The target is a Myb-like domain-containing protein from Candidatus Woesearchaeota.

Target sequence: MKQRQELIRPWTSEEEDLLRKTYPTTSDEEIRRIFGRSIESIKGKVYRLRIRRDWRVIKEKLSRKTKERWARIKEGQKNTS

Starting antibody Fv, numbered sequentially along each chain: VH: EVQLVESGGGLVQPGGSLRLSCAASEFTVSDNYMSWVRQAPGKGLEWVSVIEVEGKTSYADSVKGRFTISRDSSKNTLYLQMNSLRAEDTAVYYCARLQIVLIHRYWGQGTLVTVSS VL: DIQMTQPPSPLFASVGDRVTITCRASQSVGYFQAWYQQKPGKAPKLLIYKFSGDTSGVPSRFSGSGSETEFTLTISSLQPDDFATYYCQQTYTDVWTFGQGTKVEIK

Predicted starting complex, target first:
């Protein structure tokens, strides 16, 4: 039961609930630290749960820098995993 | 049931080296953030190092350049290589498995390192 | 580094008292604060964090409150098993820090 799931570290319902609350408004860098998981694992899970970004809030949090800074942060999270 | 078992502590002279091991069971080390925390006798907790799932490592300033955190997926084991040891490194060393918001949810029993002439 | 400041040890209390321990962070630590309990000769045990709602053997008399820089651990009615040292930790930055600890001792 838990032994096989803990070896793989499956997502728990508590984690899924928190992901729904936090993912829409939390940067990729911060979200991976909230869950202690790779960004790839998180993005795969949000895709399966159909959780979407609130891009207005994300852009505000990442400063008033241009789209290229936002794209760099997005690319940087992929490259740091 | 015990998930984390530290070993490799002992008496070592200043300037010496020691490698601590943390054998994990019931979970995969490389799928988790893993941390070392130490406690000098009669003192408080001091974070030492973390290794992230993606392999990034971070260290307390007091050990940076002397200690190296690493892991071996084939042995499911976390390591702390400690070089250039000083008397102030004397402590019980705990390994920990981290979970949501980087909480230290599971701890080993600790292994004592004594640095003394 | 972010300093986490707790009340100095000891904090004297009697069984049945409401005990509060406040931890102040030198800057905001967001969600990344937790409380640990430690008894002599034992490893620390996780007590309270932002999303504590899943019971892991933590009695209901323990609760946490707080915001970005100020966090409070509350023991609603102190029991004999609660005489221990309590540590506050931040994991917000790349360098993590514990408070110095607050030992709750019998009055």
């Amino acid at each position: 039961m838990k032994q096989r799931q803990e070896l793989i570290r499956p997502w728990t319902s508590e984690e899924e609930d928190l992901l729904r609350k936090t993912y829409p408004t939390t940067s990729d860098e911060e979200i991976r630290r909230i869950f202690g998981r790779s960004i790839e694992s998180i993005k795969g899970k949000v895709y399966r749960l159909r959780i979407r970004r609130d891009w207005r809030v994300i852009k505000e949090k990442l400063s008033r820098k241009t789209k290229e800074r936002w794209a760099r942060i997005k690319e940087g999270q992929k490259n740091t995993s | 049931e015990v998930q984390l078992v530290e070993s490799g502590g002992g008496l070592v002279q200043p300037g010496g080296s020691l490698r601590l091991s943390c054998a994990a069971s019931e979970f995969t080390v490389s799928d988790n953030y893993m941390s070392w925390v130490r406690q000098a006798p009669g003192k408080g907790l001091e974070w030492v190092s973390v290794i992230e799932v993606e392999g990034k490592t971070s260290y307390a300033d007091s050990v940076k350049g002397r200690f190296t955190i690493s892991r071996d997926s084939s042995k499911n084991t976390l390591y702390l290589q400690m070089n250039s040891l000083r008397a102030e490194d004397t402590a019980v060393y705990y390994c920990a498995r981290l979970q949501i918001v980087l909480i230290h949810r599971y701890w080993g029993q600790g292994t004592l390192v004594t640095v003394s002439s | 580094d972010i300093q986490m400041t707790q009340p100095p040890s000891p904090l004297f209390a009697s069984v049945g008292d409401r005990v509060t321990i406040t931890c102040r962070a030198s800057q905001s630590v967001g969600y990344f604060q937790a409380w640990y309990q430690q008894k002599p000769g034992k490893a620390p045990k996780l007590l309270i964090y932002k999303f504590s709602g899943d019971t892991s053997g933590v009695p209901s008399r323990f609760s946490g409150s707080g915001s970005e820089t100020e966090f409070t651990l509350t023991i609603s009615s102190l029991q004999p098993d609660d005489f221990a040292t309590y540590y506050c930790q931040q994991t917000y930055t790349d360098v993590w820090t514990f408070g110095q600890g607050t030992k709750v001792e019998i009055k």

All structures and binding outcomes described here are computed predictions, and none has been measured.

## Variant 1: VH Tyr33Val

Does VH Tyr33Val leave the antibody binding better or worse than the starting design? Neither; predicted binding looks about equal.

In CDR-H1, Tyr33 hydrogen-bonds to target Arg32 and rests against target Gly36. Valine cannot make that bond but keeps the glycine contact, and VH Ile100 gains a contact with target Glu15. The hydrogen bond therefore seems dispensable. The starting design remains the running best.

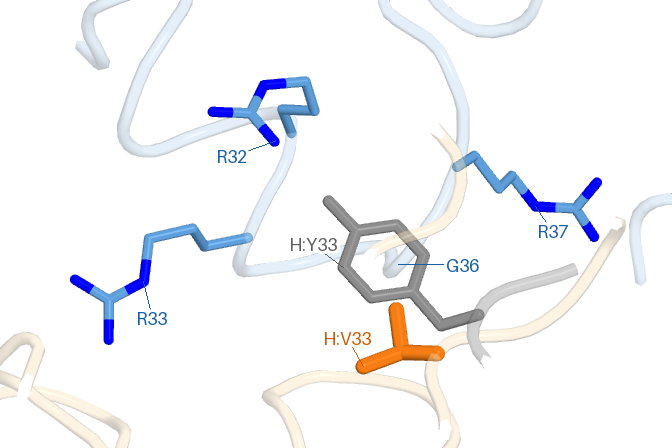
VH Tyr33Val beside target Arg32, Arg33, Gly36 and Arg37, with the old side chain gray, the new one orange and target residues blue. These views use one predicted model apiece and draw its polar contacts as dashes; a bond that most other predictions lack is treated as absent in the text.

## Variant 2: VH Leu102Trp

How is binding affected by VH Leu102Trp? Negatively, according to the prediction.

Leu102 in CDR-H3 lies against target Arg33. The much larger tryptophan cannot be placed reliably in the model, so its contacts offer no explanation. Leucine stays.

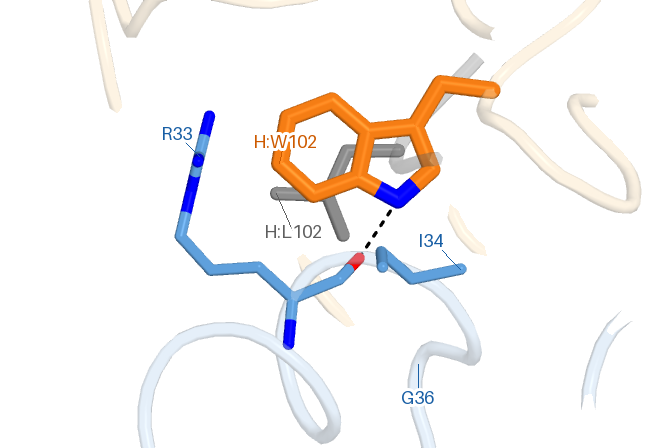
VH Leu102Trp with target Arg33, Ile34 and Gly36.

## Variant 3: VL Tyr92Leu

Would the VL Tyr92Leu variant be a stronger or a weaker candidate for binding the target? Neither; it seems equivalent in the model.

This CDR-L3 position hydrogen-bonds to target Arg33 through its backbone, which leucine does too. A salt bridge appears between VH Glu52 and the same arginine without evident benefit, and the edit is not kept.

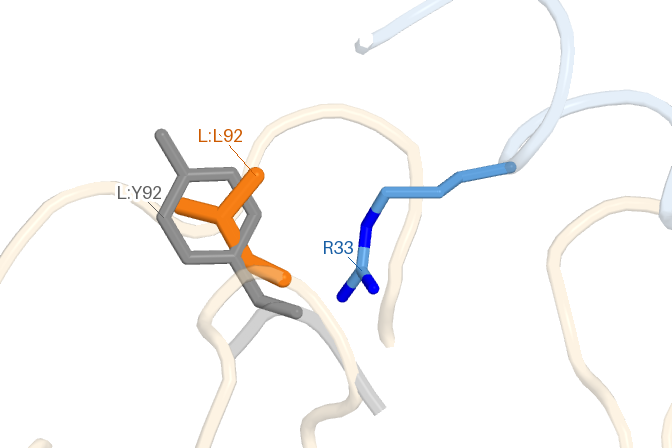
VL Tyr92Leu with target Arg33.

## Variant 4: VH Tyr33Trp

Is binding lost with VH Tyr33Trp? No, it is predicted to be preserved.

Tryptophan gives up the hydrogen bond to target Arg32 but covers target Gly36 and Arg33, while VL Asp94 gains a salt bridge to the latter. Like valine, it offers a nonpolar surface to the glycine, which may be what matters here. The running best is unchanged.

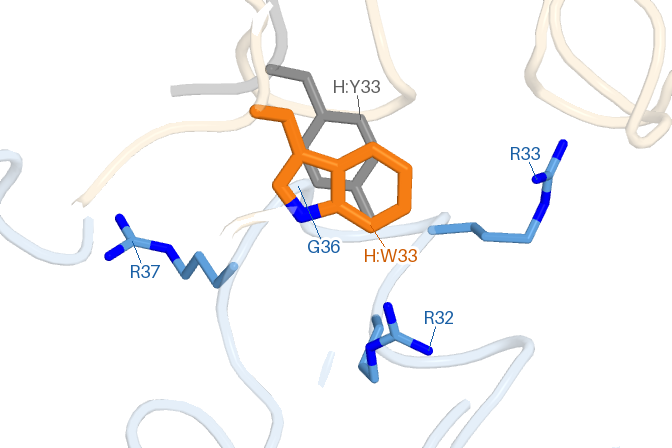
VH Tyr33Trp with target Arg32, Arg33, Gly36 and Arg37.

## Variant 5: VH Asn32Tyr

If the binder carried VH Asn32Tyr, would its binding get stronger? Yes, it is predicted to get much stronger.

Asn32 in CDR-H1 only grazes target Arg9, whereas tyrosine packs against it. Neighbouring VH Asp31 now also contacts that arginine and hydrogen-bonds to it through the binder's backbone. An aromatic ring suits arginine's long chain and flat, charged tip, and probably helps settle the loop against it. This variant becomes the running best.

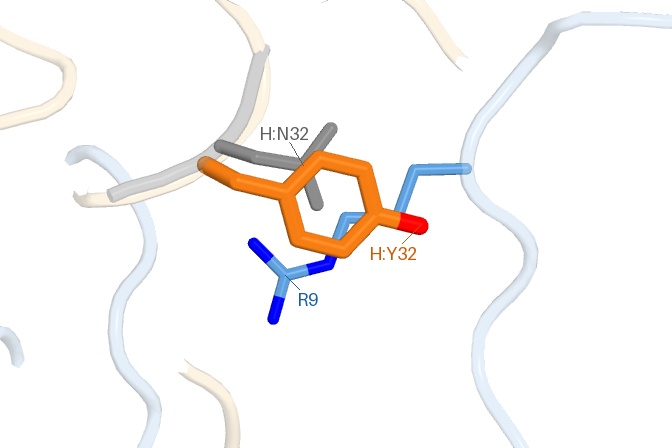
VH Asn32Tyr with target Arg9.

## Variant 6: VH Ile100Leu

Does VH Ile100Leu leave binding better or worse than in the running best? Neither; computed binding is about level.

Ile100 in CDR-H3 sits on the hydrophobic target residues Leu18 and Phe35. Leucine keeps both contacts and adds target Ile34, but these equally sized, nonpolar side chains apparently do much the same job. Isoleucine is retained.

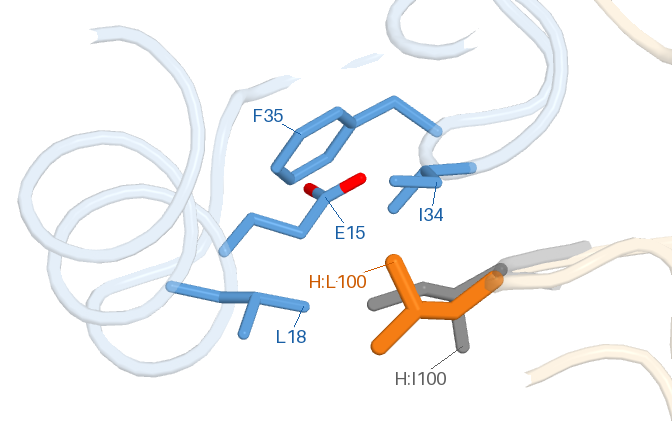
VH Ile100Leu with target Glu15, Leu18, Ile34 and Phe35.

## Variant 7: VH Tyr33Gln

What does VH Tyr33Gln do to binding? It weakens it greatly in the prediction.

Glutamine loses the hydrogen bond to target Arg32 and hardly reaches target Gly36. CDR-H2 loosens too: VH Val53 leaves target Ser38, and VH Glu54 loses its salt bridge to target Arg32 and its hydrogen bond to the backbone of target Ile39. New contacts from VH Ile100 to target Glu15 and from VL Tyr49 to target Glu14 do not compensate.

Valine and tryptophan also lacked tyrosine's hydrogen bond, yet were tolerated in the starting design. The likelier need is therefore nonpolar packing at the glycine, which may also support CDR-H2. Tyrosine stays.

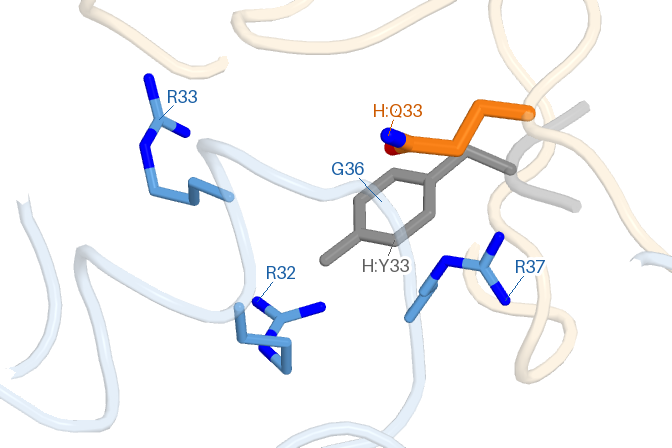
VH Tyr33Gln with target Arg32, Arg33, Gly36 and Arg37.

## Variant 8: VH Val101Tyr

Would VH Val101Tyr make a stronger or a weaker candidate? Stronger, the prediction suggests.

Val101 in CDR-H3 touches target Ile34, and their backbones share a hydrogen bond. Tyrosine preserves both interactions and extends to target Leu18. Meanwhile, VL Tyr31 loses contact with target Ile34, and VL Phe51 with target Leu18. One large ring may cover this hydrophobic patch better than those separate contacts did. The edit joins VH Asn32Tyr in the running best.

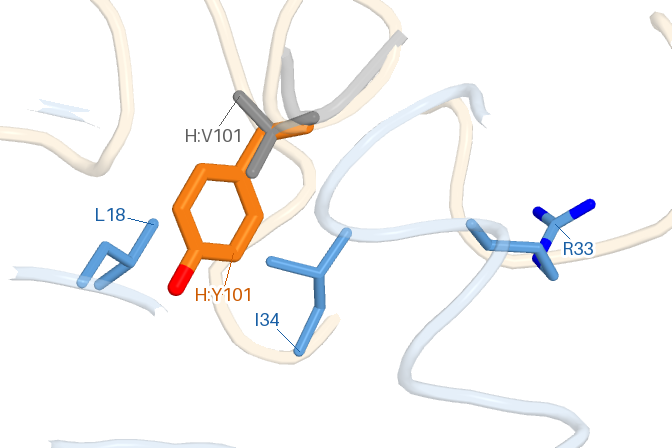
VH Val101Tyr with target Leu18, Arg33 and Ile34.

## Variant 9: VH Leu102Trp

Is binding lost with VH Leu102Trp, now that it sits beside VH Tyr101? Yes, predicted binding declines sharply.

Tryptophan lies against target Arg33, as leucine did, and adds a hydrogen bond to its backbone. Elsewhere, VL Thr93 loses its backbone hydrogen bond to that arginine, and VH Lys56 is no longer near the like-charged target Arg32. These changes do not readily explain so large a decline, though the bulky ring may crowd the site. The edit is dropped.

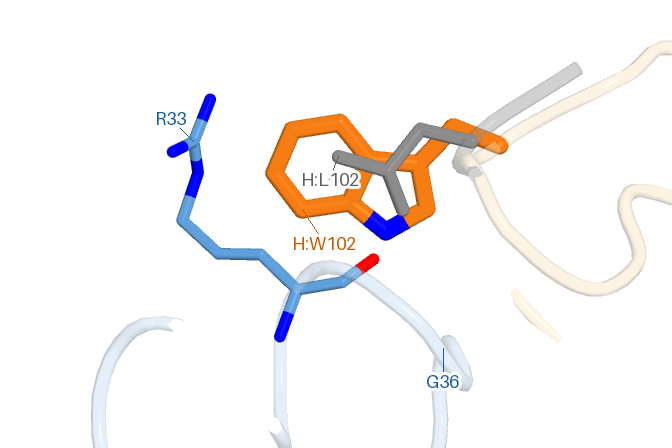
VH Leu102Trp with target Arg33 and Gly36.

## Variant 10: VH Asp31Gln

If the binder carried VH Asp31Gln, would it bind more strongly? No, binding is expected to stay about the same.

Glutamine keeps aspartate's packing and backbone hydrogen bond with target Arg9, and adds hydrogen bonds to the backbones of target Leu7 and Arg9. VH Lys56 again parts from target Arg32. The new bonds may gain little because they replace bonds to water. Aspartate is retained.

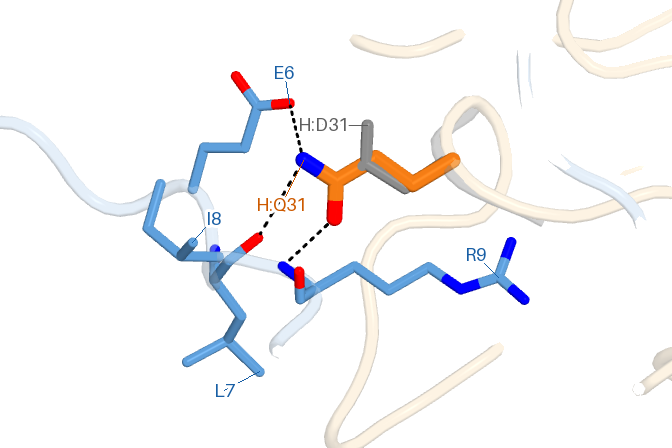
VH Asp31Gln with target Glu6, Leu7, Ile8 and Arg9.

## Variant 11: VL Tyr92Lys

Does VL Tyr92Lys leave the antibody binding better or worse than the running best? Neither; the two look about equal in the model.

Lysine keeps the backbone hydrogen bond to target Arg33 and forms a salt bridge with target Glu30, while VH Lys56 moves clear of target Arg32. The cost of stripping water from the paired charges may offset their attraction. The edit is not carried forward.

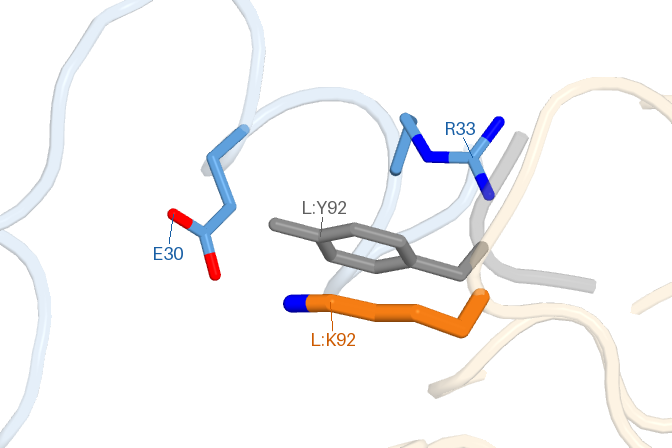
VL Tyr92Lys with target Glu30 and Arg33.

## Variant 12: VH Ile100Leu

How is binding affected by VH Ile100Leu with VH Tyr101 next door? It isn't, really, as far as the prediction shows.

Leucine holds on to target Leu18 and Phe35 and also reaches target Glu14 and Glu15. A nonpolar side chain probably gains little from touching these charged neighbours. Isoleucine again stays.

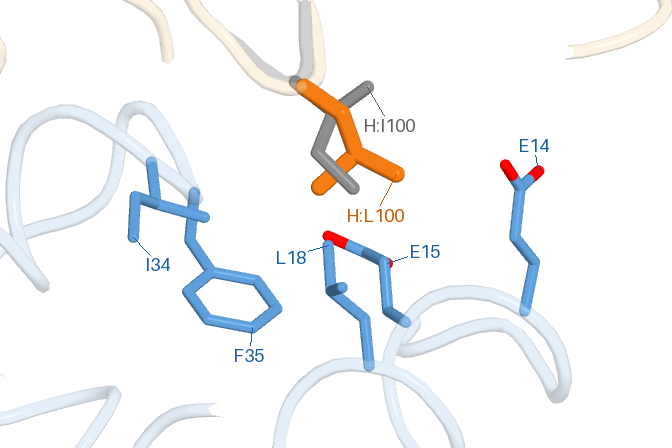
VH Ile100Leu with target Glu14, Glu15, Leu18, Ile34 and Phe35.

## Variant 13: VL Thr93Ser

Would the VL Thr93Ser variant be a stronger or a weaker candidate? Neither; its modelled binding seems equivalent.

The backbone of Thr93 in CDR-L3 hydrogen-bonds to target Arg33, whereas serine, one methyl group smaller, only brushes it. That bond appears expendable, so its loss alone is unlikely to explain variant 9. The running best stands.

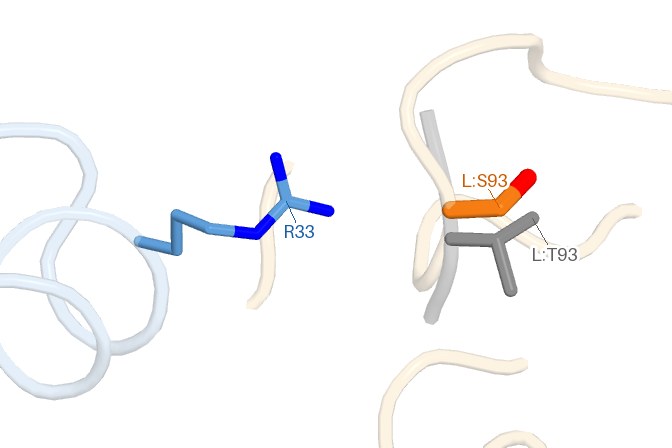
VL Thr93Ser with target Arg33.

## Variant 14: VL Tyr92Asn

Is binding lost with VL Tyr92Asn? No, it is expected to hold.

Asparagine maintains this position's backbone hydrogen bond to target Arg33, although VL Thr93 loses its own. Aromatic, aliphatic, charged and polar residues have now fared alike at VL position 92, as fits a contact made by the main chain. Tyrosine is left in place.

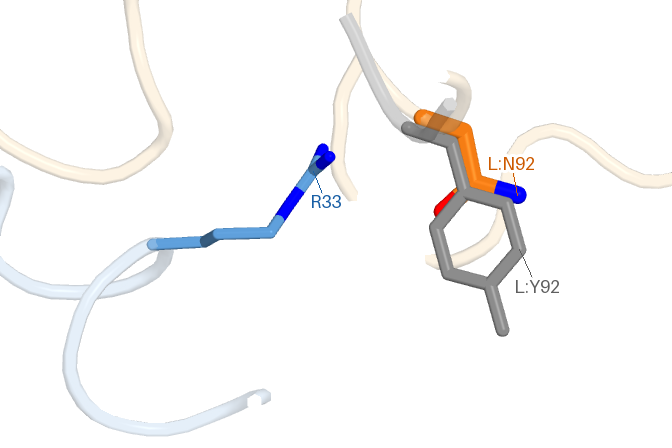
VL Tyr92Asn with target Arg33.

## Variant 15: VH Tyr101Ile

If the binder carried VH Tyr101Ile, would its binding get stronger? No, it is predicted to weaken instead.

Isoleucine keeps the backbone hydrogen bond with target Ile34 but loses the ring's packing against that residue and target Leu18. VL Phe51 returns to target Leu18, and VH Ile100 picks up target Glu14 and Glu15, without making up the difference. Hydrophobicity alone seems insufficient, and tyrosine stays.

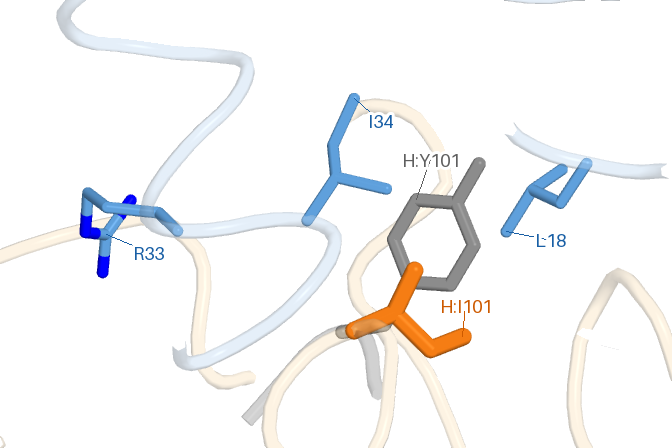
VH Tyr101Ile with target Leu18, Arg33 and Ile34.

## Variant 16: VL Phe32Leu

Does VL Phe32Leu leave binding better or worse than in the running best? Worse, by the prediction.

Phe32 in CDR-L1 rests against target Arg33 and Ile34, while leucine makes no lasting contact with the target. VL Tyr31 regains target Ile34 and VL Asp94 forms a salt bridge with target Arg33, but these apparently cannot replace the broad ring. Phenylalanine is kept.

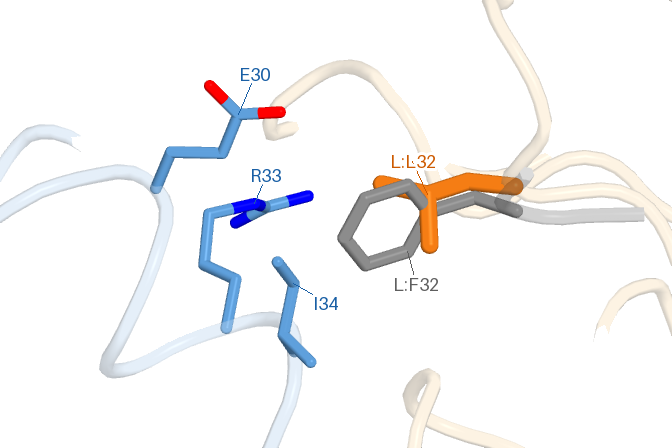
VL Phe32Leu with target Glu30, Arg33 and Ile34.

## Variant 17: VH Tyr101Leu

How is binding affected by VH Tyr101Leu? Negatively, in the model.

Leucine retains both the packing and the backbone hydrogen bond with target Ile34, but gives up target Leu18 to VL Phe51. Valine, isoleucine and leucine all miss that target residue and all trail tyrosine, suggesting that the ring's reach is its advantage. The edit is set aside.

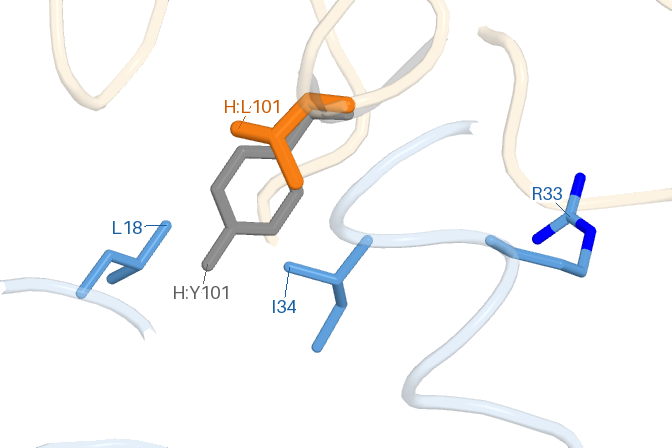
VH Tyr101Leu with target Leu18, Arg33 and Ile34.

## Variant 18: VH Phe27Trp

Would VH Phe27Trp make a stronger or a weaker candidate? Neither; predicted binding seems equivalent.

Either ring at this CDR-H1 position only skims target Leu7, so the extra bulk seems to find little use. VH Ile100 trades its contact with target Leu18 for one with target Glu15. The running best is unchanged.

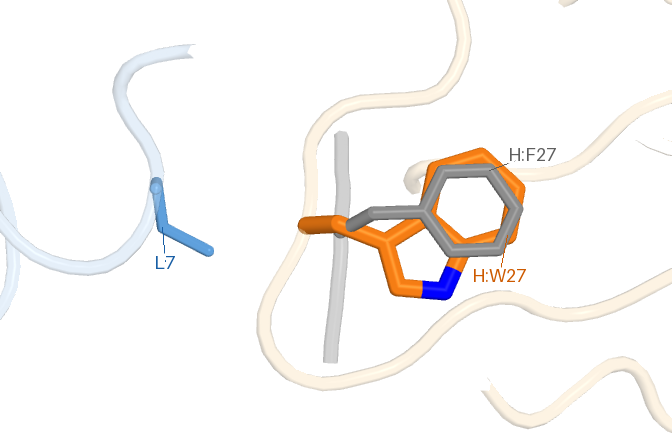
VH Phe27Trp with target Leu7.

## The resulting design

The best design overall is variant 8, which carries VH Asn32Tyr + Val101Tyr. It is predicted to bind far better than the starting design, with moderate confidence in the modelled interface.

Final sequence: VH: EVQLVESGGGLVQPGGSLRLSCAASEFTVSDYYMSWVRQAPGKGLEWVSVIEVEGKTSYADSVKGRFTISRDSSKNTLYLQMNSLRAEDTAVYYCARLQIYLIHRYWGQGTLVTVSS VL: DIQMTQPPSPLFASVGDRVTITCRASQSVGYFQAWYQQKPGKAPKLLIYKFSGDTSGVPSRFSGSGSETEFTLTISSLQPDDFATYYCQQTYTDVWTFGQGTKVEIK

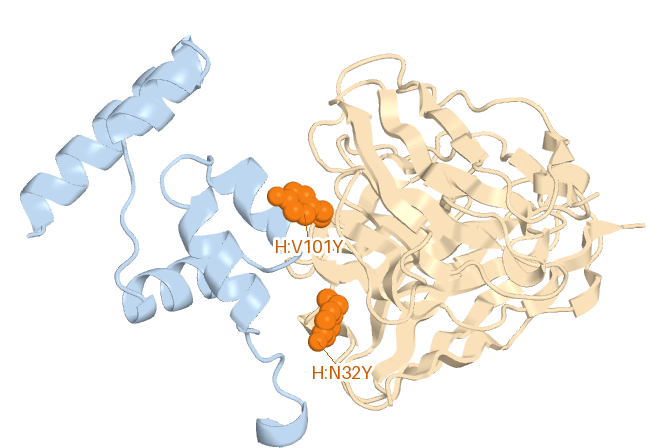
The whole final complex, with the target pale blue, the binder pale orange and the side chains of VH Asn32Tyr + Val101Tyr as orange spheres.

## What the target wants from a binder

The predictions favor aromatic rings at three places: VH position 32 against target Arg9, VH position 101 across target Leu18 and Ile34, and VL position 32 against target Arg33 and Ile34. They also favor a nonpolar surface at VH position 33 over target Gly36, isoleucine or leucine at VH position 100 on target Leu18 and Phe35, and leucine over tryptophan at VH position 102.

Around these, VH Glu52 and Glu54 form salt bridges with target Arg32, though neither was edited to test its importance. The backbones of VL positions 91 to 93 hold target Arg33, and position 92 accepts varied side chains.

The predictions argue against glutamine at VH position 33, tryptophan at VH position 102, and smaller aliphatic replacements for the rings at VH position 101 or VL position 32. Extra hydrogen bonds and salt bridges brought no clear benefit. Both predicted gains came from placing a ring on target surface that a smaller side chain had scarcely reached.